Student: What is the starting design, and how does it sit on its target?

The target, an amino acid-binding protein from Pseudomonadota: MSHTRNHTVLISIVSPDQVGLVAAVTGRLFDLGVNLADTSFAVLGKGCEFSCVAELPADISSRFLQSELQSLECLAHADCLVTDFRFPVDQDSSSDVTHIIEVGGGDQPGLIARLAEAFIDYDANVVRMHSTRRLGEDGKMTYHTTFAISVAPERAEACIAAINNTAGQLQLTCRDQKV

The starting nanobody: QVQLQESGGGLVMTGGSLRLSCAVSGRTSSRFAVAWFRQAPGKEREFVSGMFWDSEYAYSADSVKDRFTISRDKTKNTVYLQMNSLKPEDTAVYYCAAPALPNGGPFYKPENLDYWGQGTQVTVSS

Structure prediction before any mutation:
Amino acid sequence: MSHTRNHTVLISIVSPDQVGLVAAVTGRLFDLGVNLADTSFAVLGKGCEFSCVAELPADISSRFLQSELQSLECLAHADCLVTDFRFPVDQDSSSDVTHIIEVGGGDQPGLIARLAEAFIDYDANVVRMHSTRRLGEDGKMTYHTTFAISVAPERAEACIAAINNTAGQLQLTCRDQKV
Amino acid sequence: QVQLQESGGGLVMTGGSLRLSCAVSGRTSSRFAVAWFRQAPGKEREFVSGMFWDSEYAYSADSVKDRFTISRDKTKNTVYLQMNSLKPEDTAVYYCAAPALPNGGPFYKPENLDYWGQGTQVTVSS
Repeated sequence: MSHTRNHTVLISIVSPDQVGLVAAVTGRLFDLGVNLADTSFAVLGKGCEFSCVAELPADISSRFLQSELQSLECLAHADCLVTDFRFPVDQDSSSDVTHIIEVGGGDQPGLIARLAEAFIDYDANVVRMHSTRRLGEDGKMTYHTTFAISVAPERAEACIAAINNTAGQLQLTCRDQKV
Repeated sequence: QVQLQESGGGLVMTGGSLRLSCAVSGRTSSRFAVAWFRQAPGKEREFVSGMFWDSEYAYSADSVKDRFTISRDKTKNTVYLQMNSLKPEDTAVYYCAAPALPNGGPFYKPENLDYWGQGTQVTVSS
């Protein structure tokens, strides 16, 4: 009987942004026999963040994987961390995205918080959120924020209406798309 | 086009040492792997040791990891397999192999390697 030590990890990488980083990282993982589950990547300022839940083959330790990732030239100035992932790997239906909400405009220190409170009123789960900031035509910073939400069908119309109303009160543009 | 050429095989006594070389040409990426496999008569090819060209870390099969060391010399475009404490069970044709591209899959599986050298015979006598 062979003893197997497959285990699930979270791979977290913070790096200067550069072309080809995702290809190099995911390619090295594939070449080591690492199975990728949920993965996310985003540019954040002049850096980026890559996060991945992964299943390691029995003969690859977290420490060894971290060292191999650090050998990649594109990660020479990155922070790489491989830690145990203690949660179930598979999502349930509360994470099935039903709507995409795009919100734009304004000076936004409270935008995300105010819209997030509106989602609570309808038991809408925010599955993913991404916000970027850019210089507007008036010289002020504006924000573009995307929410991927899961909301029950019987609450969806009211939820979307409430989100549009909240965005209007904040003088923001808002678009919704059923998935 | 990647080309691989092994050398350094031969006859050696039990407990002896050999160093195999694999000259690598035609590569298009520094992220590729090079791996050594061996095949004894009547057996399947088996993984021996491998490394990524851009890494200093080695992967070795359990049966050899305390005795064999893979390395590479970037200036000579050559990968080496230093084999120490050789046993009769190490007798085989040794191949170096490489994938065509990065992302070819786990390099310790022979089906994921596209280019193979001609092989070099290693014979370990009692």

Tutor: The structures and binding effects here are all computed, not measured, and numbering runs sequentially along each chain. The nanobody covers a mostly helical patch. In CDR1, R31 rests on target A24 and L72. In CDR2, F52 lies against target R28, D31 and L32, D54 forms a salt bridge with R28, and S55, Y57 and Y59 reach the helix bearing F64 and E68. CDR3 hydrogen-bonds to target D31 through its backbone, while its P106 meets target G33.

Student: Take N103S in CDR3. The asparagine lies against target G27, and its backbone bonds to target D31.

Tutor: The predicted effect is strongly negative, and no reliable pose emerges. Serine may be too short to support the loop against the helix.

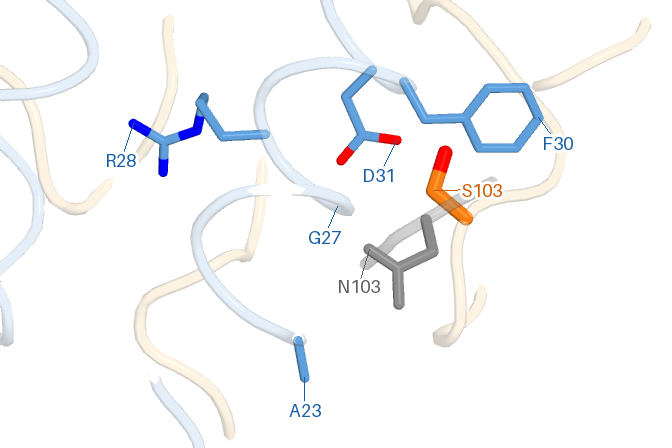
N103S near target G27 and D31, with the old side chain gray, the new one orange and target residues blue. These views use one predicted model apiece and draw its polar contacts as dashes; only those that persist from model to model count as bonds in the text.

Student: What about G104R, where glycine also makes a backbone bond to target D31?

Tutor: That gives a predicted gain and becomes the baseline. Arginine keeps the bond and adds no steady contact. Its charge might suit the acidic neighborhood, but the contacts don't explain the gain.

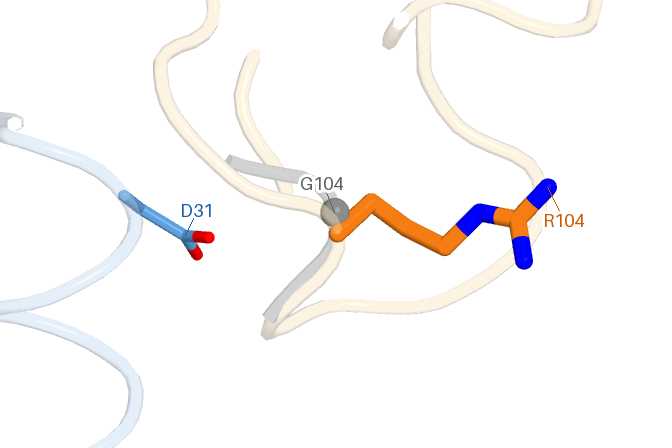
G104R beside target D31.

Student: And A100G, at a CDR3 position with no steady target contact?

Tutor: The prediction is essentially unchanged, so the baseline stays. Glycine makes no steady contact either, although binder Y57 now touches target E68.

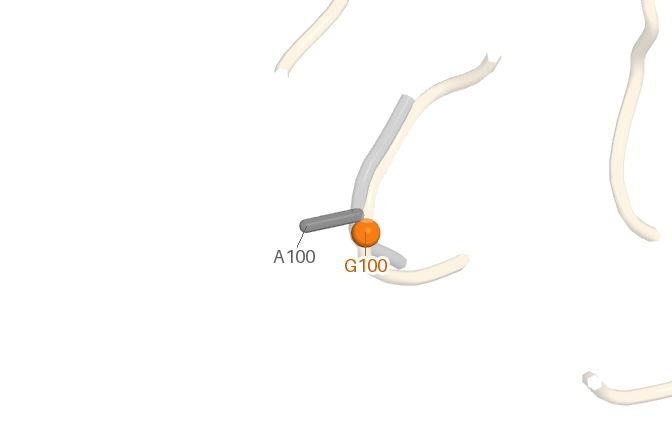
A100G, with no target residue close enough to draw.

Student: In CDR2, Y57 lies against target F64 and S67. What does Y57Q do?

Tutor: The predicted effect is positive, and it is carried forward. Glutamine still touches F64 and hydrogen-bonds to its backbone, as well as to S67 and E68. A flexible amide probably suits this partly polar helix face better than a ring. Meanwhile, binder Y59 gains a bond to target D59, and F52 loses a contact with E68.

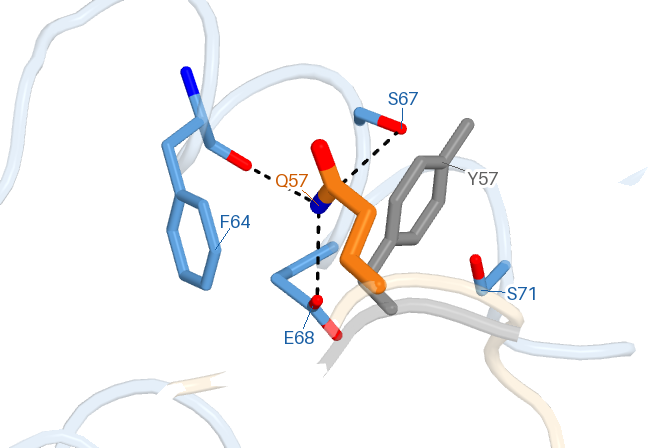
Y57Q with target F64, S67, E68 and S71.

Student: How does N112D fare? This CDR3 asparagine has no steady contact with the target.

Tutor: It brings a large predicted loss, with no dependable pose. Contacts offer no explanation, though the new charge might disturb the loop or disfavor approach to an acidic surface.

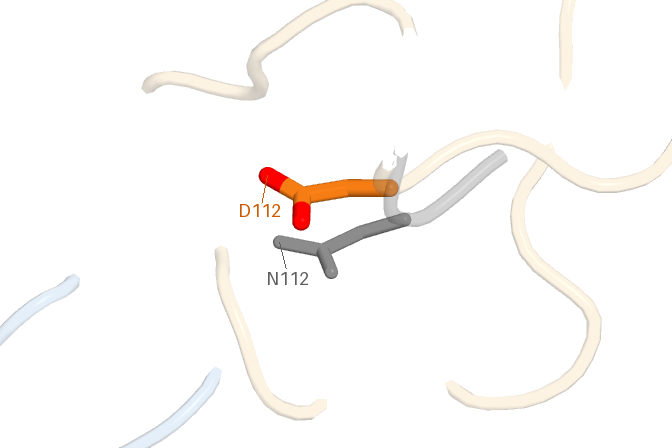
N112D, with no target residue within drawing range.

Student: Suppose N103S is made on the present baseline, where asparagine still meets target G27 and D31.

Tutor: The predicted effect is strongly negative here too. Serine hydrogen-bonds to D31 but gives up G27. Binder R31 shifts from target A24 and L72 toward G27 and D31, and Q57 loses its bond to the F64 backbone. Asparagine seems to help hold the wider arrangement in place.

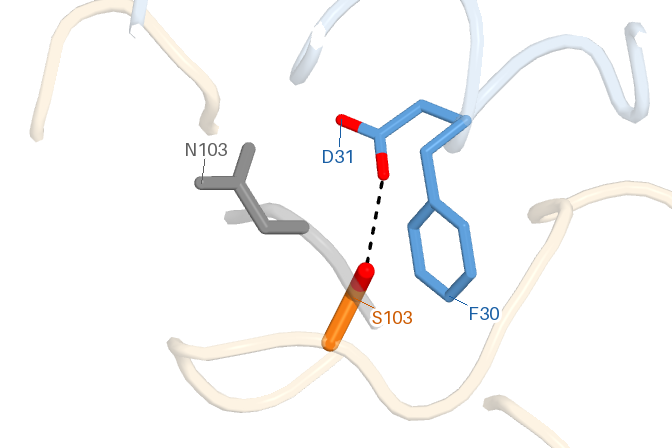
N103S beside target F30 and D31.

Student: Binder Y59 bonds to target D59 and lies against D59, I60 and F64. What happens with Y59I?

Tutor: The predicted effect is neutral, and it isn't kept. Isoleucine touches only F64. Binder Q57 loses its packing on target E68, P106 leaves target G33, and F107 loses its backbone bond to target D31. The tyrosine appears replaceable despite its contacts.

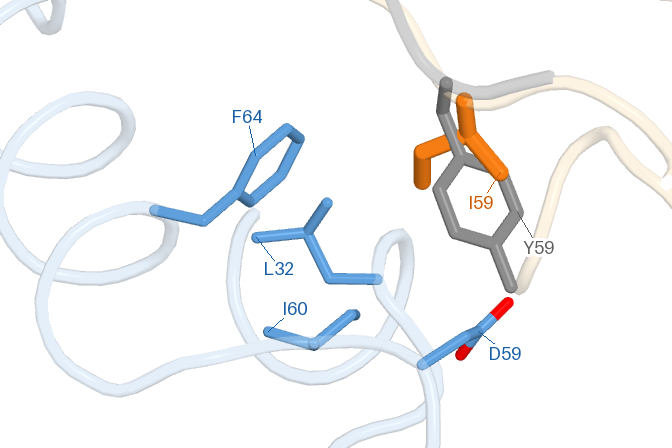
Y59I with target L32, D59, I60 and F64.

Student: Then consider Y59I/F107Y/Y108R. Y59 has those same contacts, F107 bonds backbone to backbone with target D31, and Y108 only grazes target L32 and G33.

Tutor: Together they yield a predicted gain and form the new baseline. Binder I59 sits on target I60 and F64, while Y107 hardly reaches D31. R108 bonds to the target's L32 backbone and forms a salt bridge with its D59. Plausibly isoleucine covers the hydrophobic spot while arginine takes over the acid, but no single substitution can claim the credit.

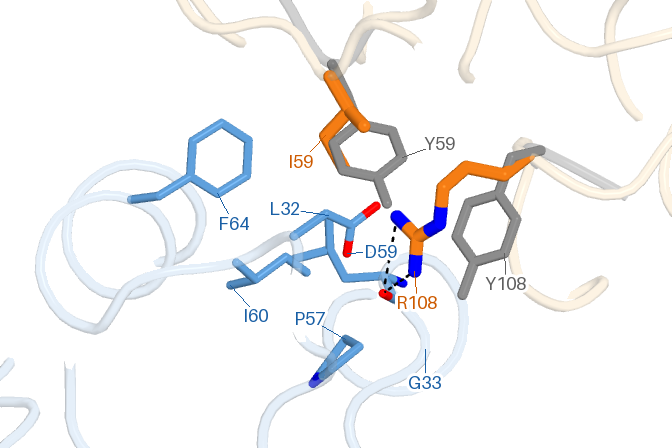
Y59I and Y108R with target L32, G33, D59, I60 and F64.

Student: What of G105P/Y107H/R108Y? G105 has a backbone bond to target D31, Y107 brushes it, and R108 holds target L32 and D59.

Tutor: The result is a large predicted loss, without a credible pose. Proline has no backbone NH to donate, and tyrosine cannot form the salt bridge. Either could matter, as could the histidine.

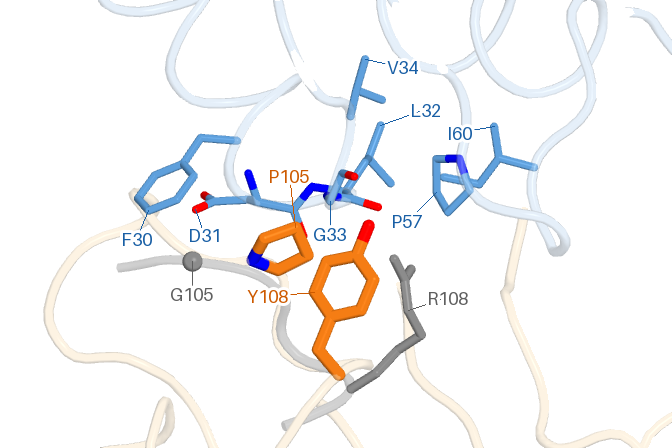
R108Y and G105P near target D31, L32 and G33.

Student: Binder D54 pairs with target R28. How does D54P do?

Tutor: Its predicted effect is strongly negative, and no trustworthy pose is found. Proline removes the charge and constrains the backbone, which may also distort CDR2.

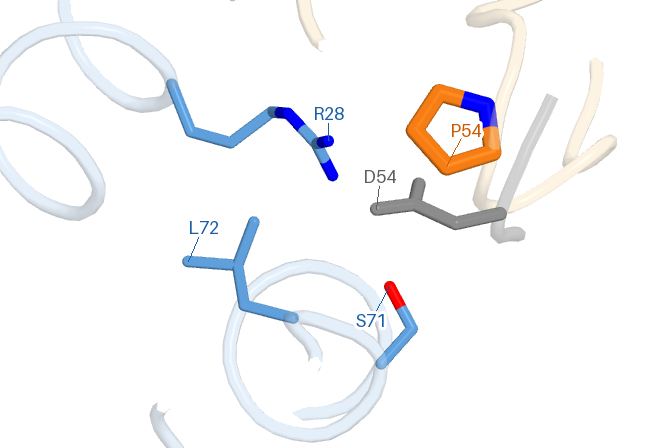
D54P with target R28, S71 and L72.

Student: And R108I alone, replacing the arginine that bonds to target L32 and D59?

Tutor: A large predicted loss follows, and the model cannot place the binder confidently. Isoleucine's side chain can make neither polar interaction, which suggests that this baseline relies on them.

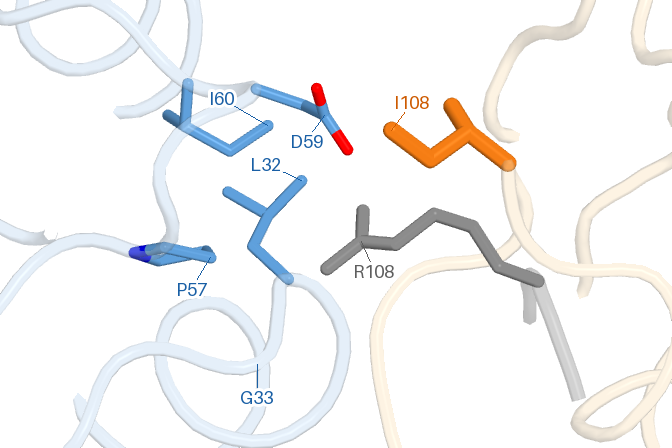
R108I near target L32, G33 and D59.

Student: Binder I59 rests on target I60 and F64. What if I59Y restores the tyrosine?

Tutor: The predicted effect is negative. Tyrosine bonds to target D59 but leaves I60 and F64. Binder R108 loses its bond to L32, and Q57 its bonds to F64 and E68. Since the two residues were interchangeable earlier, isoleucine's advantage seems to depend on its neighbors, perhaps because tyrosine competes with R108 for space.

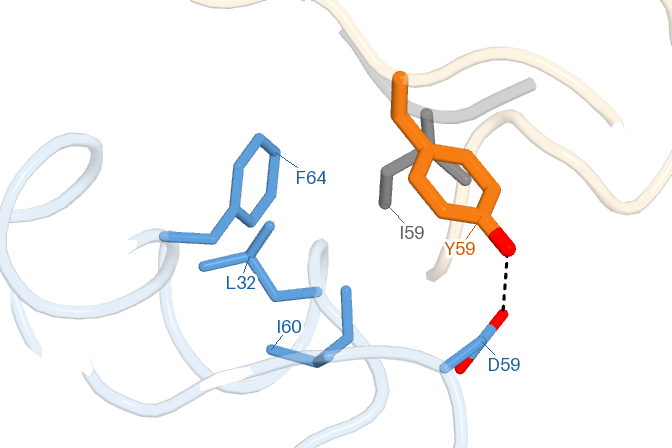
I59Y with target L32, D59, I60 and F64.

Student: F52Y adds a hydroxyl to the ring lying against target R28, D31 and L32. What is predicted?

Tutor: A large loss. Tyrosine retains only R28, and binder P106 comes away from target G33. The site probably has little room for an extra polar group.

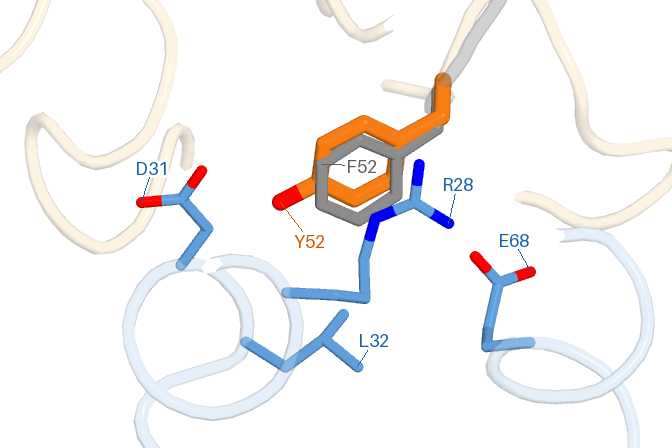
F52Y with target R28, D31, L32 and E68.

Student: How about R31D/F52E/Q57Y? Binder R31 touches target A24 and L72, F52 covers R28, D31 and L32, and Q57 bonds to F64 and E68.

Tutor: This candidate shows a large predicted loss and has no reliable pose. Two new acids near target D31 could be repelled, and the ring at 52 and amide at 57 are gone, but these effects can't be separated.

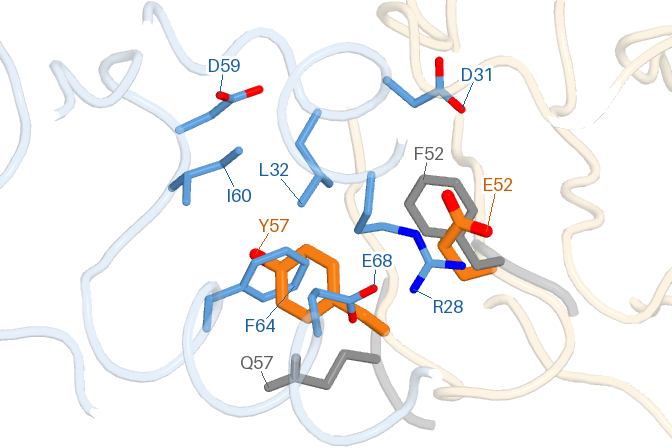
Q57Y and F52E near target R28, D31, L32, F64 and E68.

Student: D54N keeps the shape of the aspartate paired with target R28 but removes its charge. Does that matter?

Tutor: The predicted effect is negative. Asparagine loses the salt bridge and just skims target S71. Binder S30 gains a backbone bond to R28, but R31 leaves target A24 and L72 for D31, and N103 leaves G27. Together with the proline result, this suggests that the charge helps position the binder.

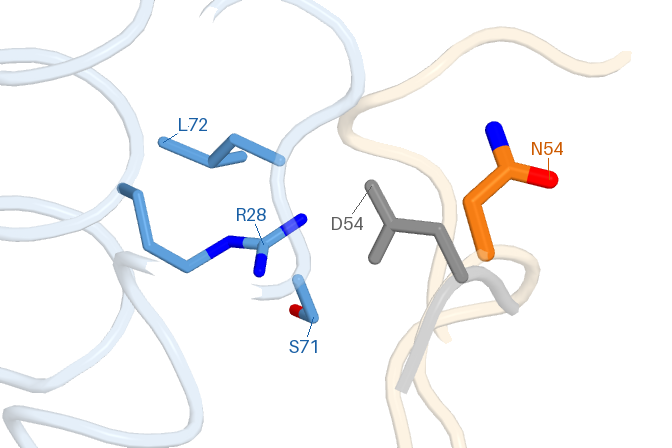
D54N with target R28, S71 and L72.

Student: What does F52A do to the spot where the ring meets target R28, D31 and L32?

Tutor: It causes a large predicted loss. Alanine scarcely reaches R28, binder R31 swings toward target G27 and D31, and N103 loses G27. Alanine likely leaves a gap, so with tyrosine also disfavored, the fit looks quite specific.

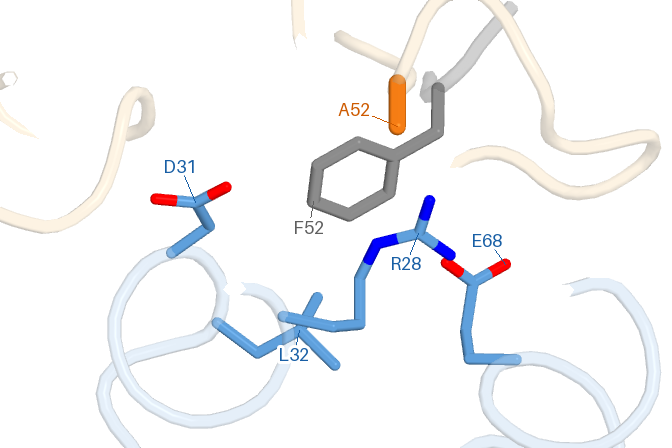
F52A with target R28, D31, L32 and E68.

Student: And G105F, at the glycine whose backbone bonds to target D31?

Tutor: The predicted effect is strongly negative, with no convincing pose. This turn may need glycine's flexibility, or simply lack space for a ring.

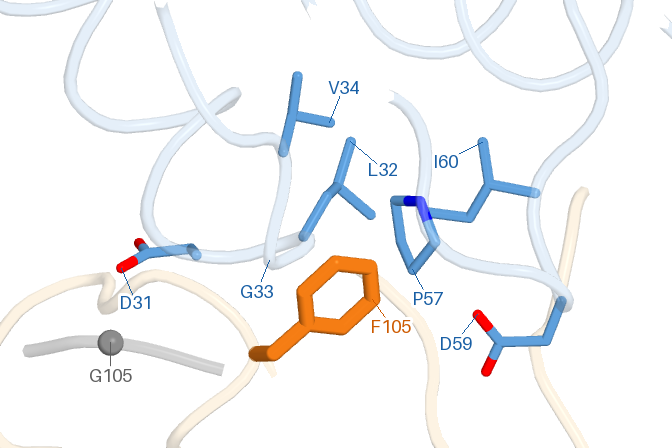
G105F near target D31, L32, G33 and V34.

Student: Consider F52R/Q57Y/I59Y. F52 covers target R28, D31 and L32, Q57 bonds to F64 and E68, and I59 touches I60 and F64.

Tutor: The predicted loss is large, and no dependable pose results. Arginine could be repelled by target R28, and both tyrosines undo substitutions in the baseline, so the blame can't be assigned to one.

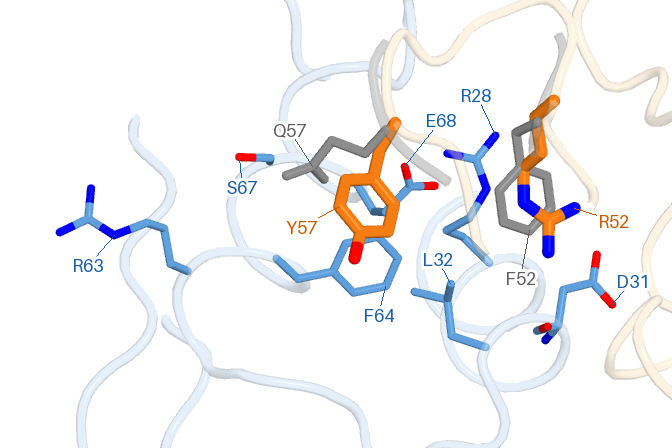
F52R and Q57Y near target R28, D31, L32, F64 and E68.

Student: Which design comes out best overall?

Tutor: The one carrying Y57Q/Y59I/G104R/F107Y/Y108R. It shows a large predicted gain over the start, with a moderately confident interface.

Its sequence: QVQLQESGGGLVMTGGSLRLSCAVSGRTSSRFAVAWFRQAPGKEREFVSGMFWDSEQAISADSVKDRFTISRDKTKNTVYLQMNSLKPEDTAVYYCAAPALPNRGPYRKPENLDYWGQGTQVTVSS

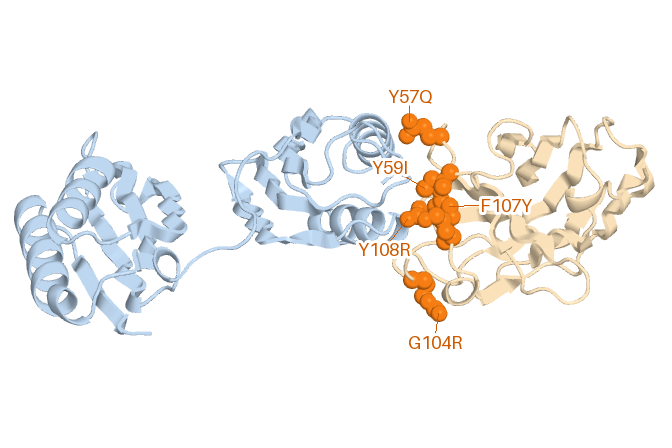
The final complex, with the target pale blue, the binder pale orange and the changed side chains as orange spheres.

Student: So what does this target want from a binder?

Tutor: The predictions favor phenylalanine at binder position 52, against target R28, D31 and L32, and an acid at 54 to pair with R28. They favor glutamine at 57 for hydrogen bonds along the F64 to E68 stretch. Isoleucine at 59 covers target I60 and F64, and is preferred in the design where arginine at 108 engages target L32 and D59.

In CDR3, they favor N103, R104 and G105, whose backbones all bond to target D31. Binder R31, S55 and P106 also contribute contacts, though none is tested alone.

They disfavor shrinking or hydroxylating F52, removing the charge at 54, serine at 103, bulk at 105 and isoleucine at 108. An acid at 112 is disfavored too, even though that position has no steady contact with the target.